The target was a bacterial 7,8-dihydroneopterin aldolase.

Target sequence: MDKIIIKNMRLYGYHGVLEEEKRIGQKFFVDLEIYLDLEKASMSDNLNDTVNYAKIYEKVEFINRNQKYDLIEKFAGDIAKEILKYDKVKNVRVTVKKPEVPIPGQLDYVAVEIYR

Starting nanobody (VHH), numbered sequentially along the chain: QVQLQESGGGLVQPGGSLRLSCAASGFTFSSYAMQWVRQAPGKGLEVVSDINAFGDLTYYADSVRGRFTISRDNAKNTLYLQMNSLKPEDTAVYYCAKLGQGGYPLGFDYRGPGTQVTVSS

All structures and changes in binding described here were predicted by computation, not observed in an experiment.

## Variant 1: Y104→G

Y104, in the binder's CDR3 loop, had no lasting contact with the target. With Y104→G, the variant ranked about level with the starting design, which remained the template, the best design so far and the basis for the next mutation.

G104 only grazed target Y12 and Y14, but binder G102 and P105 gained backbone hydrogen bonds to those two residues, respectively. Losses in CDR2 may have offset this: D50 gave up its hydrogen bond to target N66, and N52 its packing against target E58 and F62.

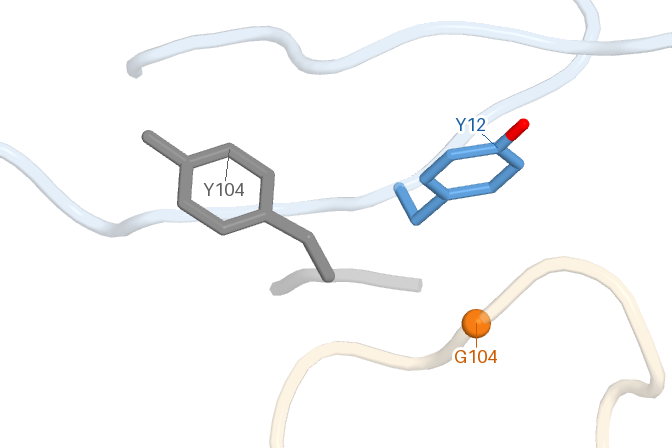
Y104→G near target Y12, with the old binder laid onto the new pose (old side chain gray, new residue orange, target blue). Only one of the repeated predictions is pictured each time, with dashes for its possible hydrogen bonds; the text follows the consensus of the predictions, so the two can differ.

## Variant 2: L99→I and G100→P

In CDR3, L99 rested against target R65, while G100 made no consistent contact. The modelled interface improved with L99→I and G100→P, and both were carried forward.

I99 still met R65, and P100 brushed target E61. The backbone bonds from G102 and P105 to target Y12 and Y14 formed, and binder D56 gained a salt bridge to target K55, although D50 and N52 lost some contacts. Proline and β-branched isoleucine both restrict the backbone and may have steadied the loop, but neither was tested alone.

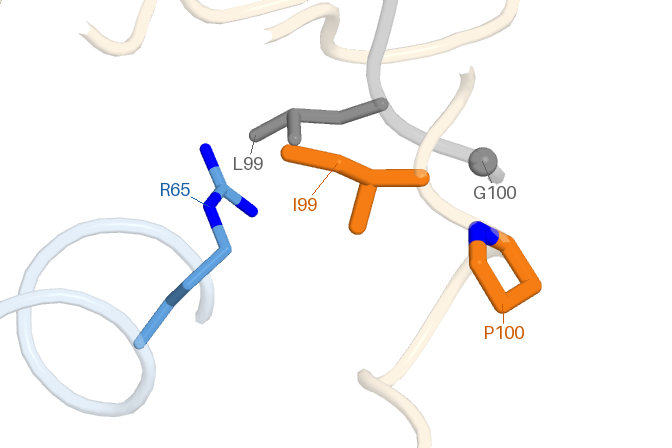
L99→I and G100→P beside target R65.

## Variant 3: L57→Y and P105→I

L57 in CDR2 lay against target F62. P105 in CDR3 touched target Y12 and hydrogen-bonded through its backbone to Y14. Combining L57→Y with P105→I made predicted binding far weaker.

The variant could not be placed reliably on the target. Both contact loops had changed, so either mutation could have been responsible.

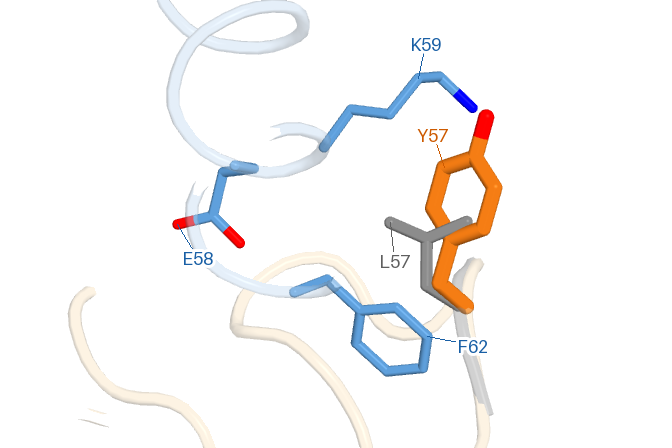
L57→Y laid onto the template's pose, with target E58, K59 and F62.

## Variant 4: D50→Q

D50 in CDR2 sat against target R65 and formed a salt bridge with it. D50→Q, which substituted a longer, neutral side chain, was computed to be highly unfavorable.

Q50 touched target F62 and hydrogen-bonded to N66, but the salt bridge was gone. The binder shifted, and CDR3 lost its backbone bonds to target Y12 and Y14. The charge pair had probably helped to position the whole nanobody.

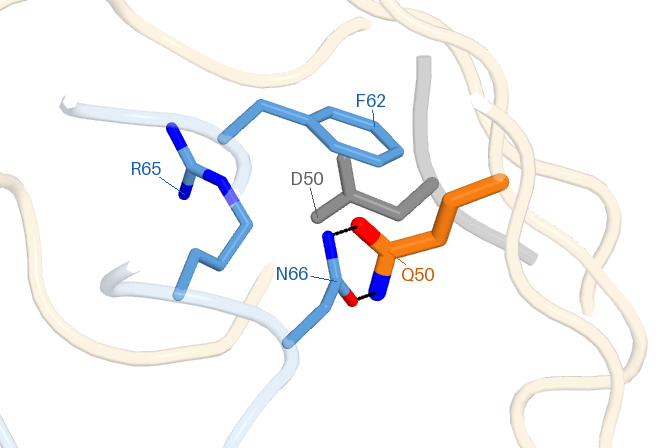
D50→Q among target F62, R65 and N66.

## Variant 5: N52→E

The binder's N52, in CDR2, hydrogen-bonded to target E58. The N52→E variant ranked better and became the template.

E52 leaned on target F62, despite bringing a negative charge close to E58. Binder A53 traded its backbone bond to E58 for packing, D56 gained a salt bridge to target K59, and L57 reached target E82. These gains across the loop plausibly outweighed the repulsion, so judging the mutation by its nearest charge would have been misleading.

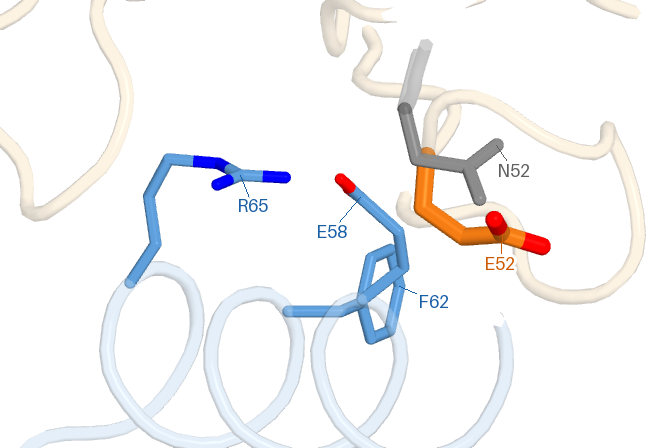
N52→E with target E58, F62 and R65.

## Variant 6: P105→M

P105 joined CDR3 to the target by packing against Y12 and making a backbone hydrogen bond to Y14. With P105→M, the modelled interface deteriorated sharply.

M105 kept the Y12 contact but not the bond to Y14. Methionine may have favored a local backbone shape less suited to that bond.

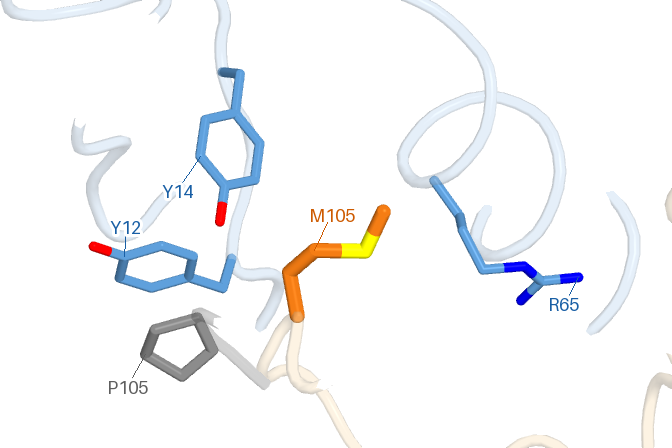
P105→M with target Y12, Y14 and R65.

## Variant 7: L57→P

In the template, L57 of CDR2 touched target K59, F62 and E82. L57→P was far inferior by the score.

No dependable binding pose emerged. Proline has less reach than leucine and lacks a backbone NH, so it may have both removed packing and distorted CDR2.

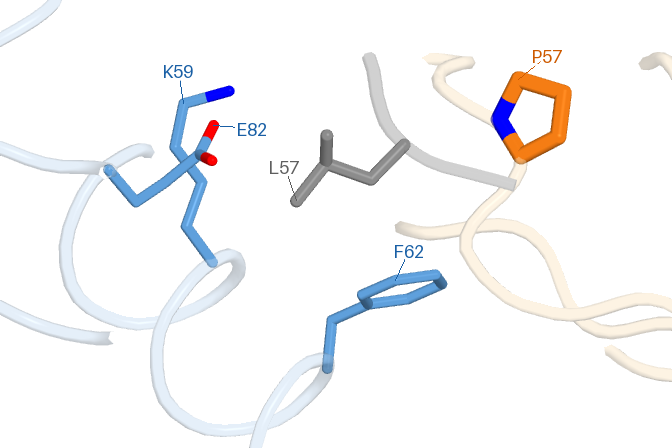
L57→P laid onto the template's pose, near target K59, F62 and E82.

## Variant 8: F54→Y

The ring of F54 in CDR2 covered A54, K55 and E58 on a target helix. F54→Y left predicted binding essentially unchanged, and the template kept phenylalanine.

Y54 held on to K55 and E58, though not A54. The shared aromatic ring probably did most of the work, with no net benefit from the hydroxyl.

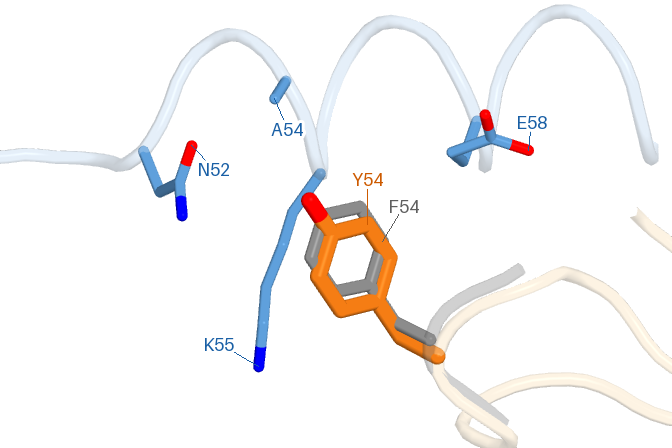
F54→Y beside the target's N52, A54, K55 and E58.

## Variant 9: A33→Q and T58→Y

A33 in CDR1 made only glancing contact with target R65, as did T58 in CDR2 with target F62. The variant carrying A33→Q and T58→Y ranked far worse.

Its placement was too uncertain for contacts to be read. One or both larger side chains may have crowded the interface, since a light contact does not imply spare room.

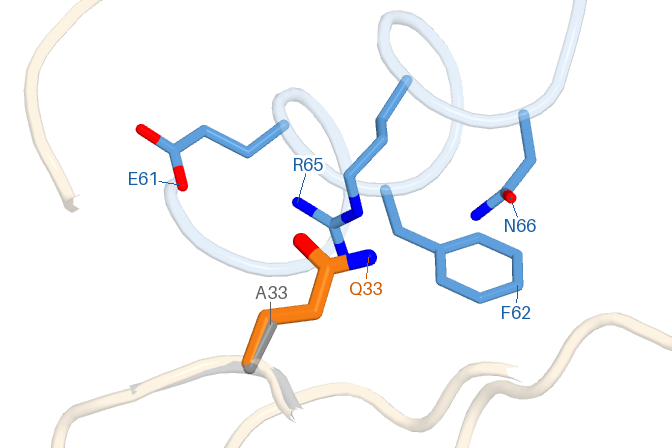
A33→Q laid onto the template's pose, with target E61, F62, R65 and N66.

## Variant 10: D50→T

Binder D50 paired with the positive charge of target R65 and also touched N66. Predicted binding was much weaker after D50→T.

There was no trustworthy pose to inspect. Two differently shaped neutral residues had now fared badly here, which suggested that the negative charge mattered.

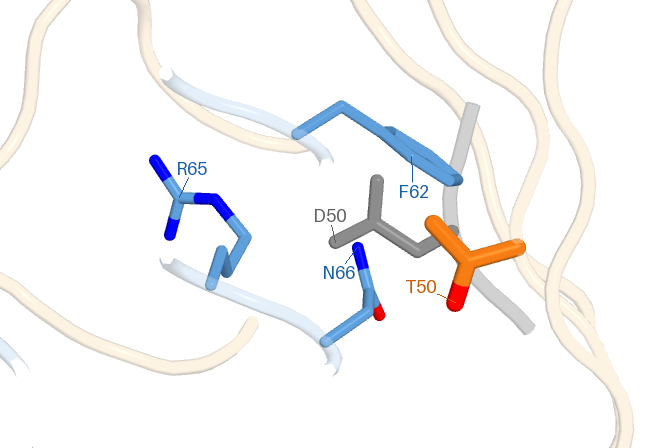
D50→T with target F62, R65 and N66.

## Variant 11: S31→E and E52→N

S31 in CDR1 skimmed target E58, while E52 in CDR2 lay near E58 and against F62. Together, S31→E and the reversion E52→N were computed to be unfavorable.

E31 found no stable partner. N52 recovered its hydrogen bond to E58, but the contacts of binder A53, D56 and L57 with target E58, K59 and E82, respectively, disappeared. These were the gains of variant 5, so the reversion could account for the decline, leaving the effect of S31→E unknown.

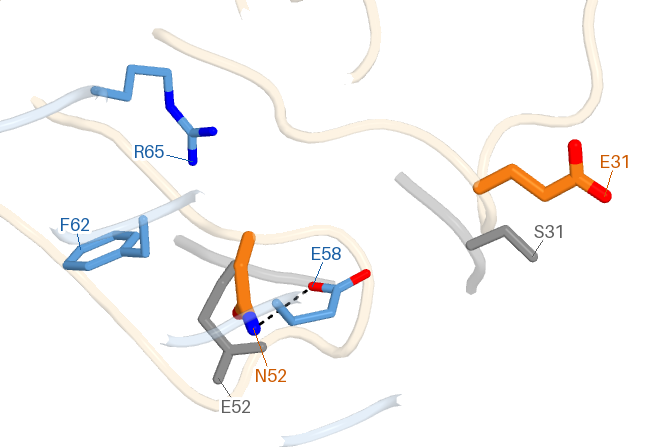
E52→N and S31→E with target E58, F62 and R65.

## Variant 12: E52→N and P105→E

Binder E52 contacted target F62, and P105 engaged target Y12 and Y14. The modelled interface deteriorated when E52→N was paired with P105→E.

N52 and the backbone of A53 hydrogen-bonded to target E58, but the same CDR2 contacts were lost as in variant 11, again implicating the reversion. E105 preserved both the Y12 packing and the backbone bond to Y14. That bond therefore did not strictly require proline, although the separate effect of P105→E remained untested.

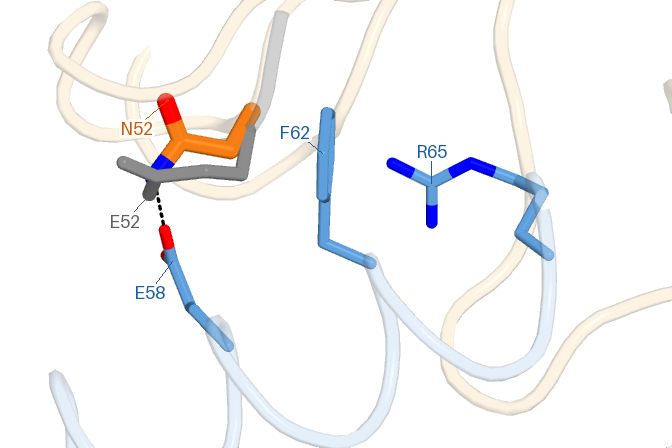
E52→N beside target E58, F62 and R65.

## Variant 13: Y104→G

In the current template, Y104 of CDR3 lightly touched target Y12 and Y14. Y104→G was superior by the score and joined I99, P100 and E52 in the new template.

G104 touched the same residues just as lightly, so the contacts did not explain the gain. Glycine may have eased the loop into a shape that this template already favored. The same mutation had been neutral in variant 1, so its value depended on the surrounding sequence.

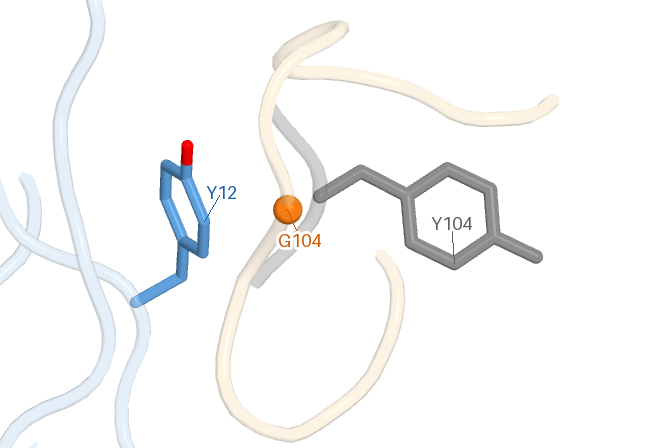
Y104→G next to target Y12.

## Variant 14: A53→G

A53 in CDR2 nestled against target E58. Removing its methyl group through A53→G weakened predicted binding.

G53 made a backbone hydrogen bond to E58 in place of the packing. That bond apparently did not compensate for the lost methyl contact or the added flexibility.

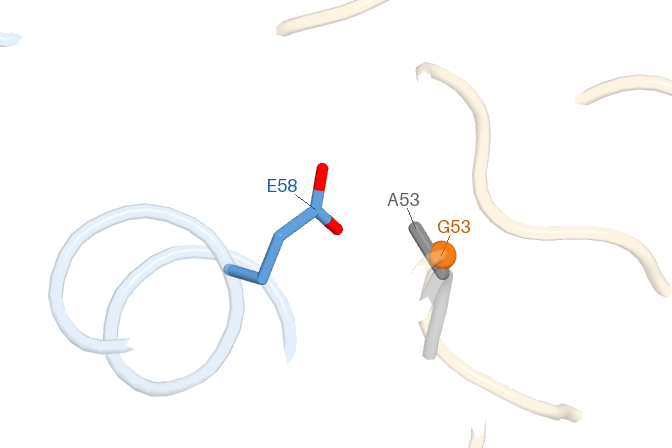
A53→G next to target E58.

## Variant 15: Y59→H

Y59 in CDR2 lay across target F62 and N66. The Y59→H variant ranked worse than the template.

H59 kept both contacts, and both it and binder D50 gained hydrogen bonds to N66. However, D50 no longer packed against N66, and D56 lost its salt bridge to target K59. The smaller, more polar ring may have been a poorer partner for F62, despite the extra hydrogen bonds nearby.

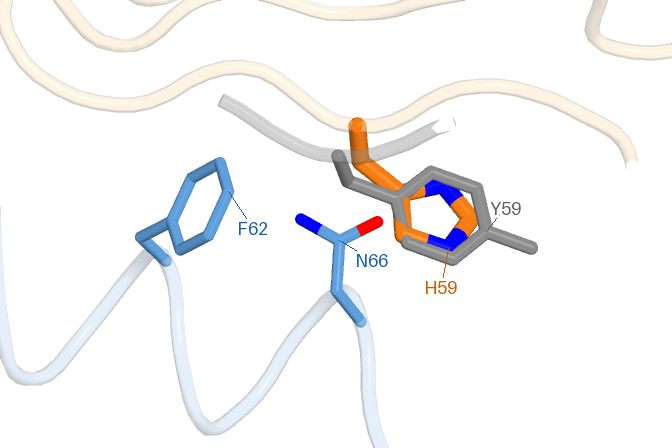
Y59→H with target F62 and N66.

## Variant 16: A53→V

Binder A53 met target E58 with only a methyl group for a side chain. The enlargement A53→V was computed to be unfavorable.

V53 still touched E58, but D50 lost its packing against target N66, and D56 its salt bridge to target K59. The branched side chain may have nudged CDR2 out of position. Taken with the glycine result, this suggested that alanine was close to the preferred size.

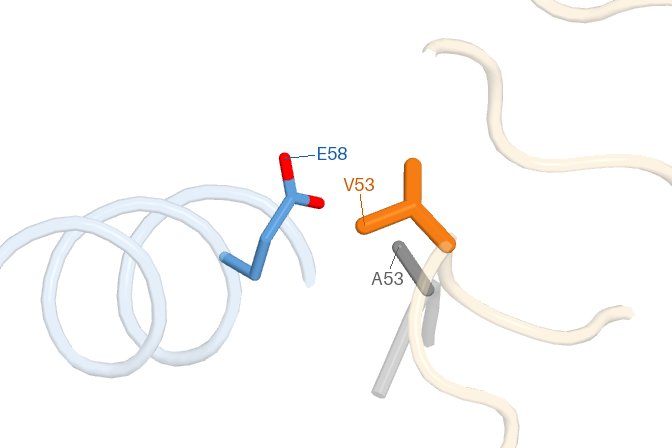
A53→V next to target E58.

## Variant 17: Y59→L

The aromatic ring of binder Y59 contacted both F62 and N66 on the target. After Y59→L, the modelled interface deteriorated greatly.

L59 reached N66 but not F62. Histidine had kept both contacts at a smaller cost, so a flat ring against F62 probably mattered more than hydrophobicity alone.

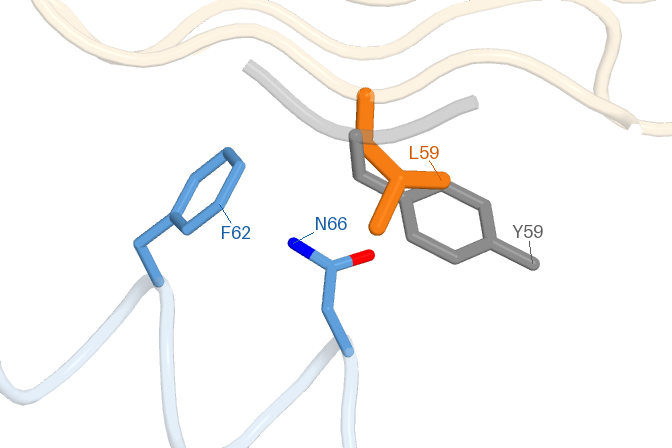
Y59→L with target F62 and N66.

## Variant 18: F54→W and L57→F

Within CDR2, F54 covered target A54, K55 and E58, and L57 touched target K59, F62 and E82. Enlarging both through F54→W and L57→F gave a variant that ranked far worse.

W54 retained the same partners, whereas F57 lost E82, and binder D56 lost its salt bridge to K59. This hinted at a poor fit for a ring at position 57, although the bulk of tryptophan could also have contributed.

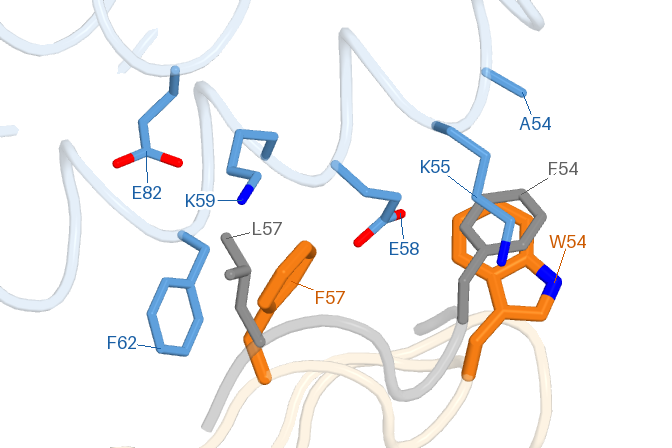
F54→W and L57→F with target A54, K55, E58, K59, F62 and E82.

## Variant 19: A53→Y and L57→H

Binder A53 rested on target E58, while L57 spanned target K59, F62 and E82. With A53→Y and L57→H, predicted binding was far weaker.

Y53 packed against E58 and hydrogen-bonded to it, and binder E52 and F54 also gained contacts there. H57, however, kept only F62. Binder D56 lost its salt bridge to K59 and approached the like-charged E58, while D50 lost its packing against target N66. CDR2 seemed to have gathered around E58 at the expense of its wider fit, but the two mutations' effects could not be separated.

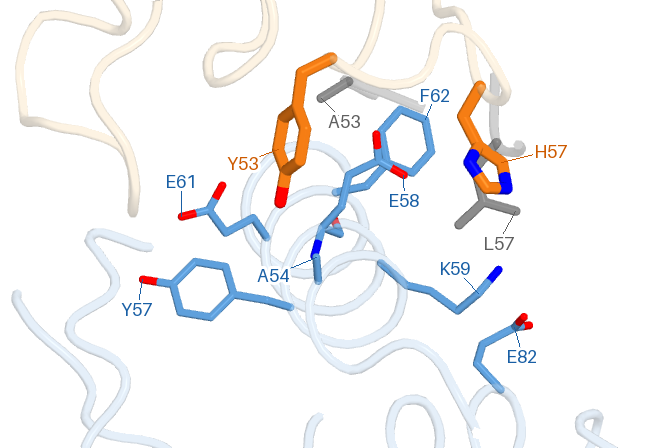
A53→Y and L57→H with target residues including E58, K59, F62 and E82.

## What the predictions favored

The best design was variant 13, which carried N52→E, L99→I, G100→P and Y104→G. It ranked far better than the start, and its interface was predicted with confidence.

Final sequence: QVQLQESGGGLVQPGGSLRLSCAASGFTFSSYAMQWVRQAPGKGLEVVSDIEAFGDLTYYADSVRGRFTISRDNAKNTLYLQMNSLKPEDTAVYYCAKIPQGGGPLGFDYRGPGTQVTVSS

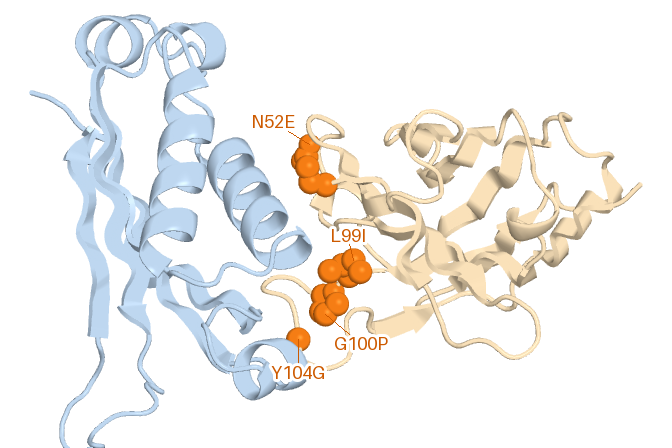
The final complex, with the target pale blue, the binder pale orange and the side chains that differ from the start as orange spheres.

CDR2 carried most of the modelled interface, against the target's helical surface. The predictions favored acidic binder residues facing the basic ones there: D50 for target R65, and D56 for target K55 and K59. Around target F62, they favored glutamate at binder position 52, leucine at 57 and an aromatic ring at 59, with tyrosine ahead of histidine. Beside target E58, alanine suited position 53, and either phenylalanine or tyrosine served at 54.

CDR3 added packing from I99 to target R65 and from P105 to target Y12, along with backbone hydrogen bonds from G102 to target Y12 and E61 and from P105 to target Y14. Loop shape appeared to matter here, with the I99 and P100 pair, glycine at 104 and proline at 105 making the preferred combination.

The predictions argued against neutralizing binder position 50, shrinking or enlarging 53, removing the ring at 59, and placing proline at 57 or methionine at 105. Rings at 57 and added bulk at 33 and 58 were also disfavored, though only tested in double mutants. Overall, preserving the close packing and salt bridges of CDR2 was favored over trading them for extra hydrogen bonds.